User: The target is a putative nucleic-acid-binding protein implicated in transcription termination, from Thermodesulfobacteriota.

Target sequence: MGKGKHVPIRTCIFCGRKMAKYELLRLVLDDEKRPIWDRKKCLPGRGAYVCPRDECLRKLETQKGRRRLAKAFRGRLARENPELFKVLIEAAGGQDKYDQNQDL

Starting binder: QYHFNYNPDAGPGDSEEVVLDIIYYYLEKNGLEKIKDLSKKDKKFIIKSFKKHYGEYYKEYKDAFKKYLN

The predicted pose of the binder on its target:
Amino acid sequence: MGKGKHVPIRTCIFCGRKMAKYELLRLVLDDEKRPIWDRKKCLPGRGAYVCPRDECLRKLETQKGRRRLAKAFRGRLARENPELFKVLIEAAGGQDKYDQNQDL
Amino acid sequence: QYHFNYNPDAGPGDSEEVVLDIIYYYLEKNGLEKIKDLSKKDKKFIIKSFKKHYGEYYKEYKDAFKKYLN
Repeated sequence: MGKGKHVPIRTCIFCGRKMAKYELLRLVLDDEKRPIWDRKKCLPGRGAYVCPRDECLRKLETQKGRRRLAKAFRGRLARENPELFKVLIEAAGGQDKYDQNQDL
Repeated sequence: QYHFNYNPDAGPGDSEEVVLDIIYYYLEKNGLEKIKDLSKKDKKFIIKSFKKHYGEYYKEYKDAFKKYLN
């Protein structure tokens, strides 16, 4: 529906694919220089973009992926956010693990 | 009156895409259609506004600004 206008393009920091900005999850640094999810894509500062796919989000749980995230922020990242992966996987459509019907 | 209110966002390898977003946002807000319609005053304002808000990142974007606003 928005095909008649300029569509912003961004690159996923993990897989390198170029996609429409609205298809990606945006990360920014908060005042303590921790990466947080910018759900509305309205917060100021350098952004880093990630595919909402499990393959890309799981890289946040790896040392290599965390280094890539720090590189995306060019030495500005000062604190880790241990909740970041959980927040993003739930945003991408993840489910609570207990949502399935559990037996006794 | 509502001149430049776009907060640029940047990531590795996206400097041209960010600059294009900034330019097209400015065009839309000022009733202009094409990059070539930008005056020298417009171009200076765009760069100045970016430097004011994101000057710490300007080195990464300088070549992209030159490419599209030269």

Every structure and binding outcome here is a computational estimate, with no measurement behind it.

The first candidate is A10Y. The binder's Ala10, in a loop, rests against target Arg46 and makes a backbone hydrogen bond with target Gly47. What happens?

Expert: The ranking is essentially unchanged, so the starting design remains the parent. Tyr10 makes the same two contacts. The hydrogen bond needs only the main chain, and the ring apparently finds room without adding anything.

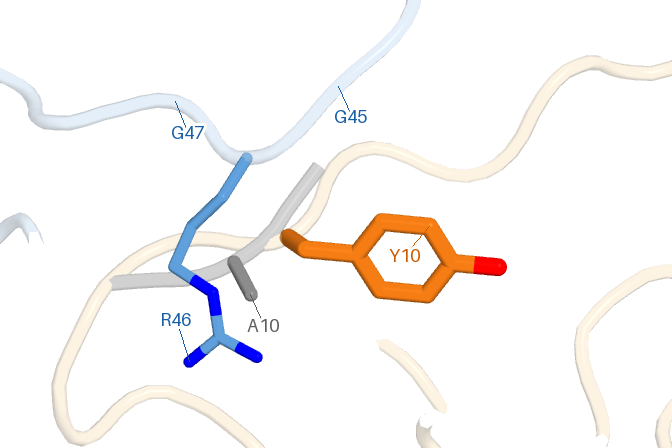
A10Y beside target Gly45, Arg46 and Gly47, with the old side chain gray, the new one orange and target residues blue. These views use one predicted model apiece and draw its polar contacts as dashes; the description keeps to bonds found in a majority of the models.

User: What about E17Y? Glu17, in the binder's first helix, lies against target Ile9.

Expert: This candidate ranks higher and becomes the parent. Tyr17 touches both Ile9 and Lys18 of the target. An aromatic ring probably suits isoleucine and the hydrocarbon stem of lysine better than a carboxylate does. Contacts also change in the binder's loop, where Asp9 loses a salt bridge to target Lys21 and Asn7 gains contact with target Arg26.

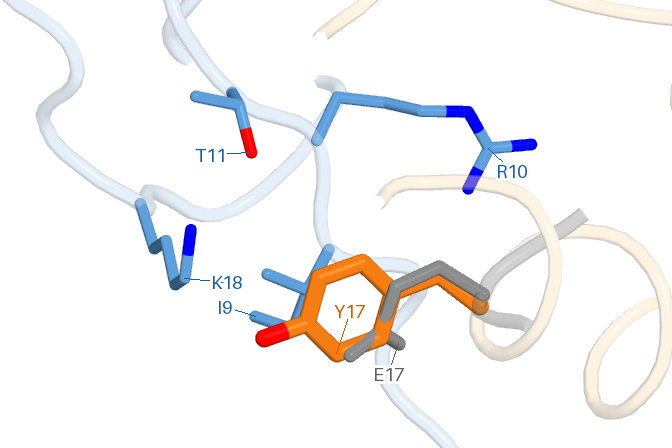
E17Y with target Ile9, Arg10, Thr11 and Lys18.

User: Next come D9V, D21F and Y57F together. Binder Asp9 forms salt bridges with target Arg10 and Arg26 and a hydrogen bond with target Tyr49. Binder Asp21 engages the target's His6, Pro8 and Arg10, while binder Tyr57 leans on target Arg46.

Expert: The predicted effect is strongly negative, and no reliable complex emerges. Removing two acids that pair with target Arg10 may be costly, but the three edits cannot be separated.

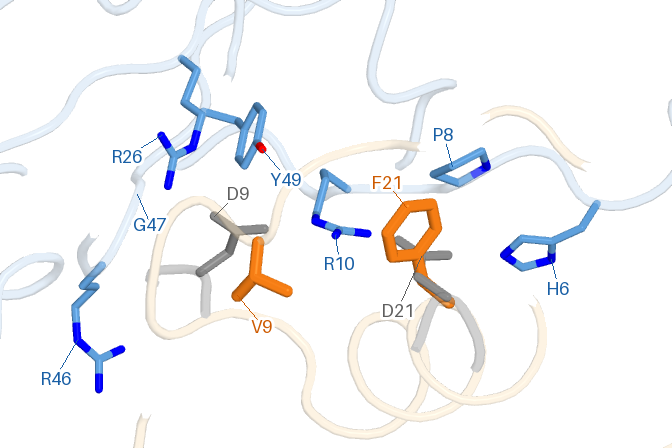
D9V and D21F laid onto the parent's pose, near target His6, Pro8, Arg10, Arg26 and Tyr49.

User: And E56D? Glu56, in the binder's second helix, forms a salt bridge with target Arg76.

Expert: It ranks lower. Asp56 only grazes that arginine, and binder Asn7 loses contact with target Pro44. Aspartate keeps the charge but is one carbon shorter, so it probably lacks the reach.

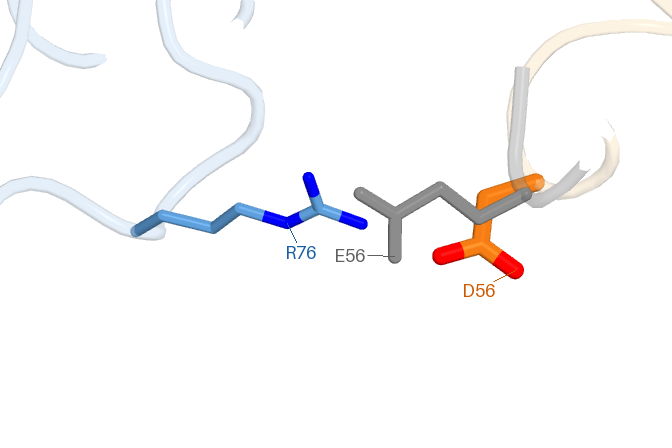
E56D with target Arg76.

User: How does Y54L fare? Tyr54, in the same helix, just brushes target Gly45.

Expert: The predicted effect is negative. Leu54 has no consistent target contact, and binder Asn7 loses its hold on target Leu43 and Pro44. Binder Ala10 also leaves target Ala72. The tyrosine may support the binder's loop, which would explain these losses elsewhere.

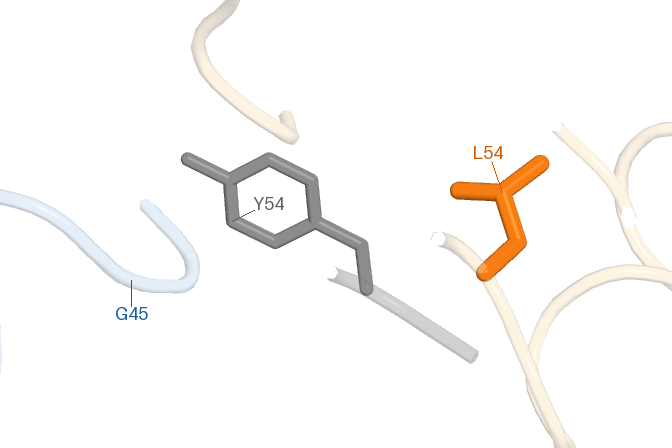
Y54L with target Gly45.

User: Y57K changes the binder tyrosine that lies against target Arg46. What is the result?

Expert: The candidate ranks far lower, with no dependable placement on the target. An aromatic ring can lie favorably against arginine, whereas lysine likely brings charge repulsion to the same spot.

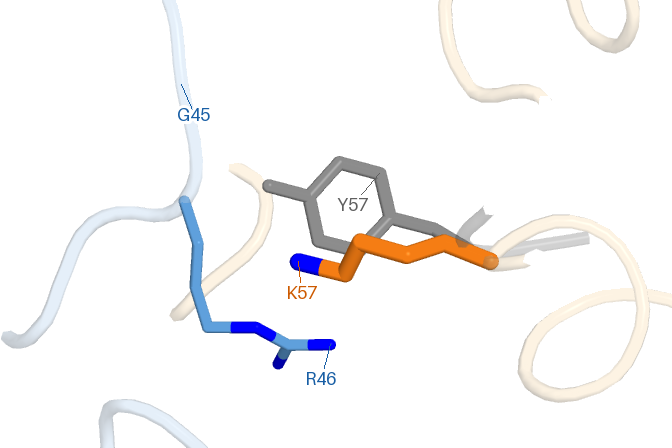
Y57K laid onto the parent's pose, with target Gly45 and Arg46.

User: Consider D14V. Asp14, in the binder's loop, touches target Arg10 and Thr11 and hydrogen-bonds to both the backbone and side chain of that threonine.

Expert: The predicted effect is large and negative, leaving the binding mode uncertain. Valine's side chain cannot form either hydrogen bond, so a polar anchor is probably lost.

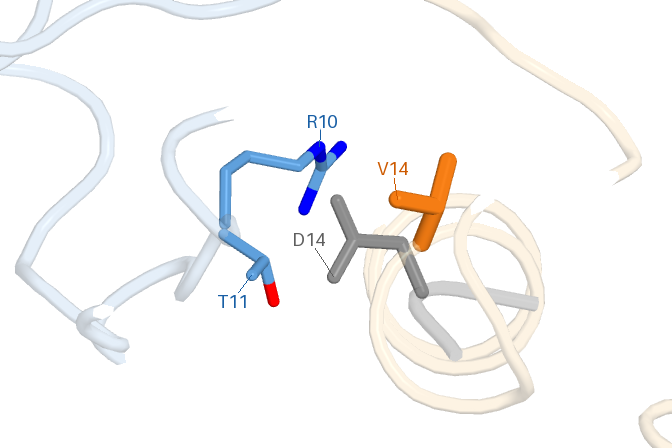
D14V laid onto the parent's pose, with target Arg10 and Thr11.

User: What about A10G, V18I and Y24R? Binder Ala10 now sits against target Arg46, Ala48 and Ala72, with its backbone bonded to target Gly47. Binder Val18 grazes target Arg10, and binder Tyr24 contacts target His6.

Expert: Together they rank much lower and give no trustworthy pose. Glycine may loosen the loop, and arginine adds positive charge near a basic target, but neither explanation is isolated here.

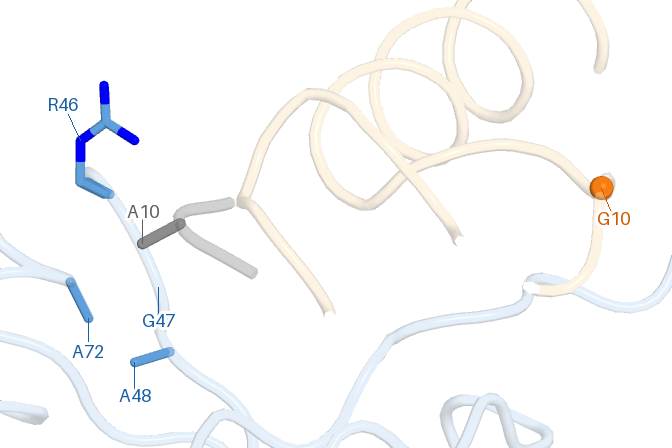
A10G laid onto the parent's pose, with target Arg46, Gly47, Ala48 and Ala72.

User: Another candidate combines A10P, E28Y and Y57K. Binder Ala10 and Tyr57 both touch target Arg46, while binder Glu28 has no regular partner on the target.

Expert: It falls far below the parent, without a credible bound arrangement. Y57K does that by itself, so little can be learned about the other two edits.

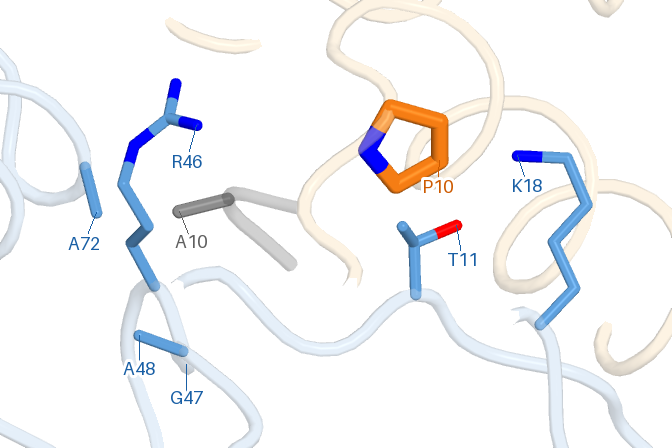
A10P laid onto the parent's pose, near target Arg46, Gly47, Ala48 and Ala72.

User: How about S15E, Y24H and E33K? Binder Ser15 and Glu33 make no lasting target contacts, and binder Tyr24 rests on target His6.

Expert: The predicted effect is positive, and all three edits pass into the new parent. Glu15 forms a salt bridge with target Arg46, His24 keeps the contact with target His6, and Lys33 has no steady partner. The pose shifts, and binder Asp9 regains its salt bridge to target Lys21. The new charge pair at Glu15 is a plausible contributor, though the gain belongs to the set.

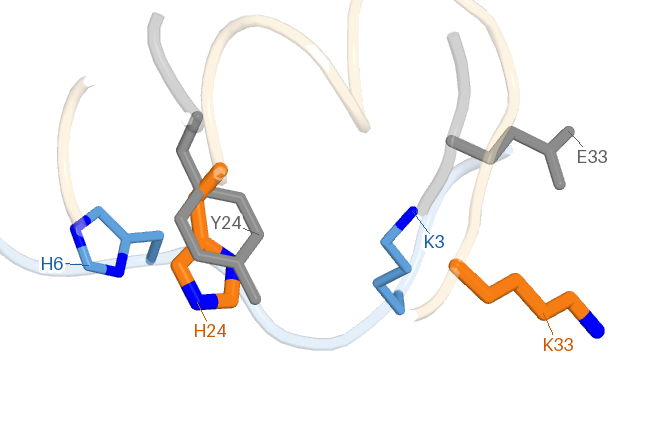
Y24H and E33K, with target Lys3 and His6.

User: What does P8E do? Pro8, in the binder's loop, only skims target Gly45 and Arg46.

Expert: It ranks far lower. Glu8 finds no stable partner and the pose moves. Binder Tyr57 gains contacts with target Arg46 and Arg76, but the loop loses hydrogen bonds to target Leu43, Gly45 and Tyr49. Proline's rigidity probably holds the loop in shape, and an acid is no substitute even with arginines nearby.

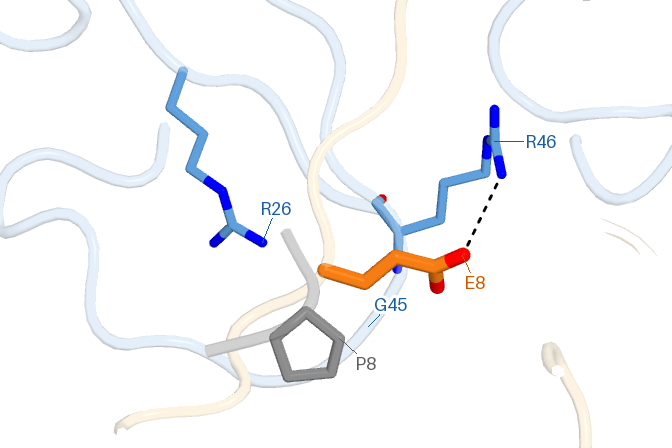
P8E with target Arg26, Gly45 and Arg46.

User: Next is D9L. Binder Asp9 currently has salt bridges to target Arg10 and Lys21 and hydrogen bonds to target Tyr49.

Expert: This one ranks higher and takes over as the parent. In a shifted pose, Leu9 lies against target Gly45 and its backbone hydrogen-bonds to target Arg26. Binder Asn7 gains hydrogen bonds to target Lys21 and Arg26, although the loop gives up one to target Gly45 and one to target Gly47. The resettled loop seems to more than repay the lost salt bridges. Losing Asp9 is therefore not necessarily what hurts the earlier candidate containing D9V.

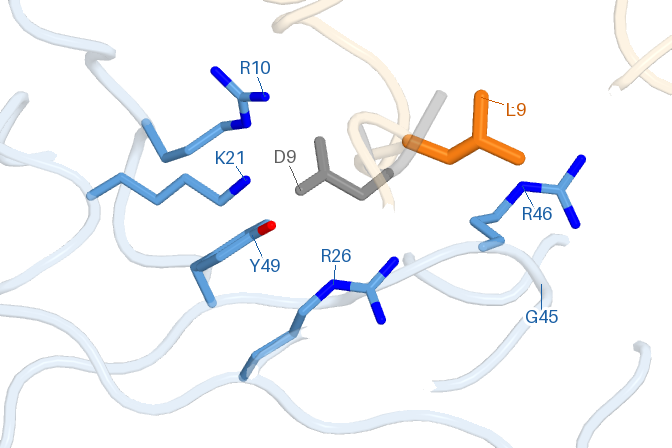
D9L with target Arg10, Lys21, Arg26, Gly45, Arg46 and Tyr49.

User: What of Y17F, V18W and D21W? Binder Tyr17 covers target Ile9 and Lys18, and binder Val18 grazes target Arg10. Binder Asp21 hydrogen-bonds to target His6, touches target Pro8 and pairs with target Arg10.

Expert: The predicted effect is strongly negative, with no well-defined complex. Two tryptophans may crowd this patch while removing a salt bridge, but the individual costs are unknown.

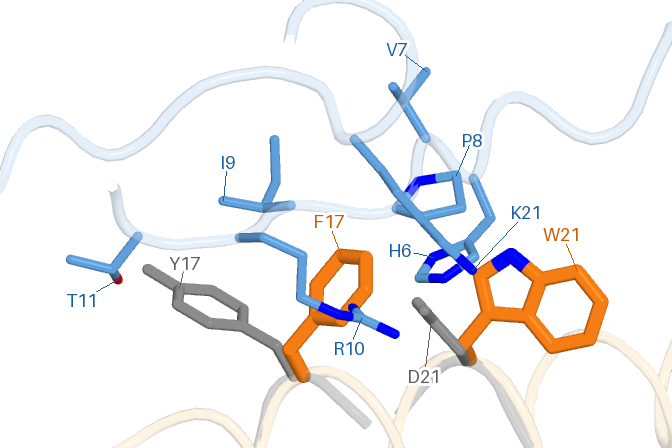
D21W and Y17F laid onto the parent's pose, near target His6, Pro8, Ile9 and Arg10.

User: Now take N7Q, P12L and E60W. Binder Asn7 hydrogen-bonds with target Lys21, Arg26, Lys41 and Leu43. Binder Pro12 sits on target Ala72 and Arg74, and binder Glu60 forms salt bridges with target Arg46 and Arg74.

Expert: The candidate ranks much lower, and its pose is unresolved. Each edit disturbs a well-connected residue, so any or all could be responsible.

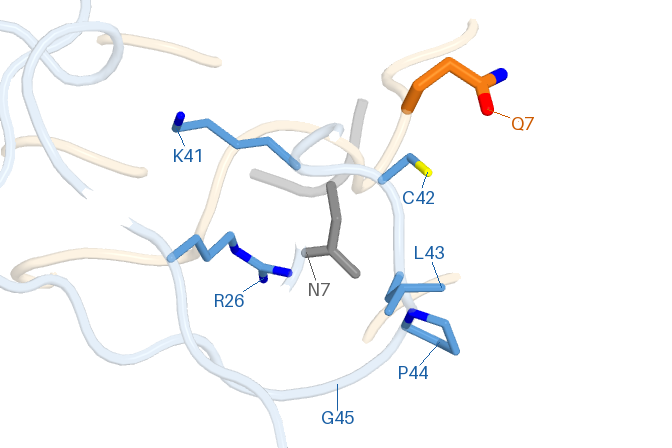
N7Q laid onto the parent's pose, near target Arg26, Lys41, Cys42 and Leu43.

User: And P12R, E15Q and E60Q? In this parent all three binder residues meet target Arg74, Pro12 by close contact and the glutamates by salt bridges.

Expert: The ranking drops sharply, and no reliable pose is found. Neutralizing two acids and adding an arginine probably makes this region unwelcoming to target Arg74, though the edits are seen only together.

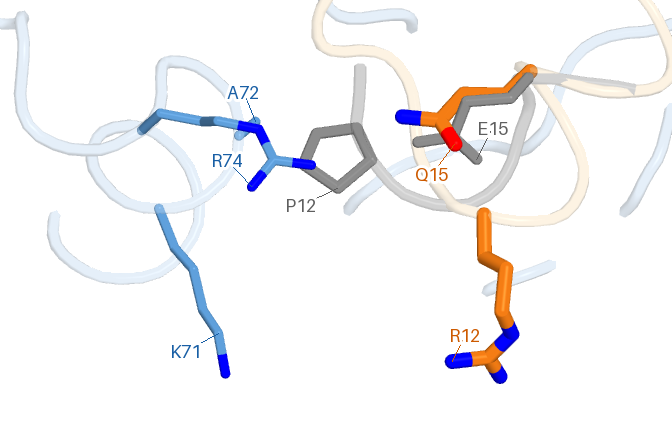
P12R and E15Q laid onto the parent's pose, with target Lys71, Ala72 and Arg74.

User: What happens with F4Y, Y17R and L20K? Binder Phe4 has no persistent target contact, Tyr17 lies on target Ile9 and Lys18, and binder Leu20 brushes target His6.

Expert: The predicted effect is heavily negative, with the binder's placement in doubt. The set removes a useful ring and adds two positive charges near a basic surface. Either change could matter.

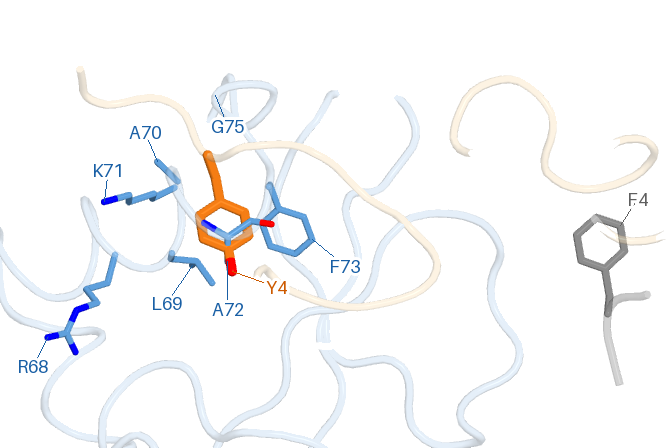
F4Y laid onto the parent's pose, near target Lys71, Ala72 and Phe73.

User: How do N7Q, E15D and D21A compare? Binder Asn7 holds its hydrogen-bond network, while binder Glu15 and Asp21 pair with target Arg74 and Arg10, respectively.

Expert: They rank far below the parent and yield no convincing complex. Lengthening the amide, shortening one acid and removing another could each disrupt polar contacts. Their shares cannot be assigned.

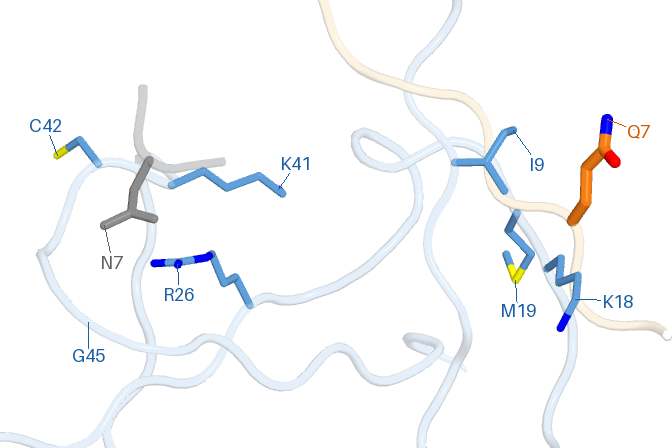
N7Q laid onto the parent's pose, near target Arg26, Lys41, Cys42 and Gly45.

User: What about D14N? Binder Asp14 still touches target Arg10 and makes two hydrogen bonds to target Thr11.

Expert: It ranks far lower. Asn14 keeps the contact with target Arg10 and the bond to the threonine's backbone, but loses the bond to its side chain. A new backbone bond between binder Leu9 and target Gly47 does not compensate. Since valine also does poorly here, the carboxylate itself seems important.

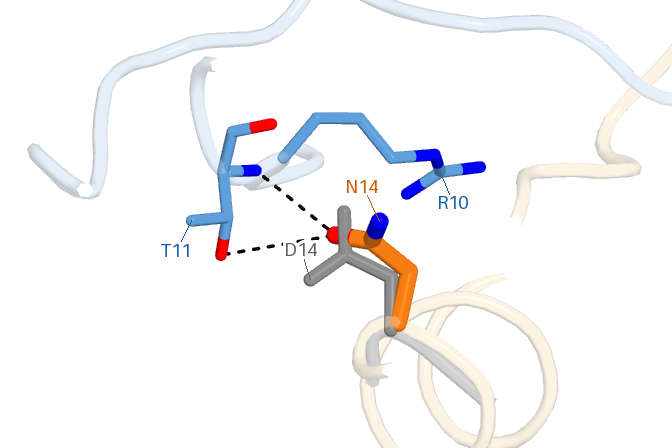
D14N with target Arg10 and Thr11.

User: And E60I? Glu60, in the binder's second helix, bridges target Arg46 and Arg74.

Expert: The predicted effect is large and negative, and no pose can be trusted. Isoleucine cannot pair with either arginine, which likely explains the drop.

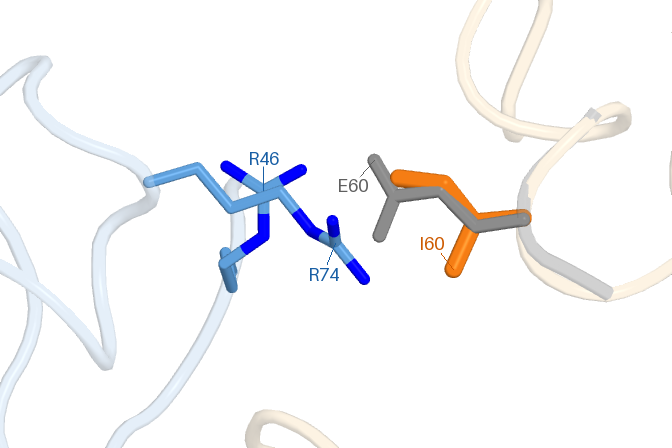
E60I laid onto the parent's pose, with target Arg46 and Arg74.

User: Which design is best overall?

Expert: The one carrying D9L, S15E, E17Y, Y24H and E33K. It ranks far higher than the start, and its interface is predicted with confidence.

Final binder: QYHFNYNPLAGPGDEEYVVLDIIHYYLEKNGLKKIKDLSKKDKKFIIKSFKKHYGEYYKEYKDAFKKYLN

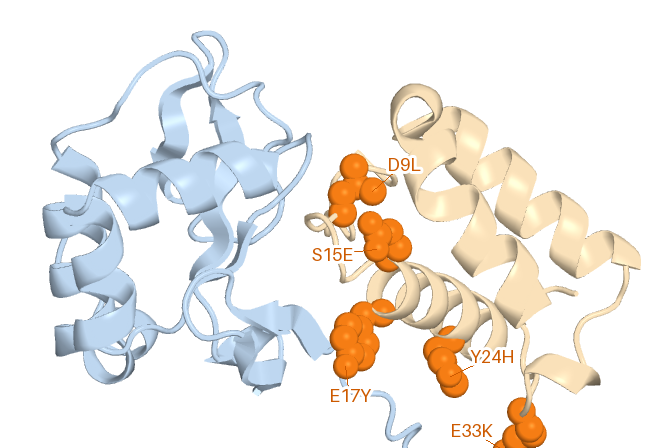
The final complex, with the target pale blue, the binder pale orange and side chains that differ from the start as orange spheres.

User: So what does this target want from a binder?

Expert: The predictions favor well-placed acids on the binder: Asp14 at target Thr11, and Glu60 between target Arg46 and Arg74. Glu56 is preferred to the shorter aspartate. Binder Glu15 and Asp21 pair with target Arg74 and Arg10, though neither is tested alone.

They also favor aromatic binder residues: Tyr17 against target Ile9 and Lys18, Tyr57 against target Gly45 and Arg46, and Tyr54, perhaps as support for the loop.

Within that loop, Pro8 appears to set the shape, Asn7 makes a network of hydrogen bonds, Gly11 bonds to the backbone of target Gly47, and Pro12 rests on target Ala72 and Arg74. Binder position 9 does better with leucine than aspartate, so even this basic target does not reward an acid everywhere.

The predictions argue against neutralizing binder Asp14 or Glu60, putting lysine beside target Arg46, or replacing a loop proline or an aromatic residue simply because it has little direct contact with the target.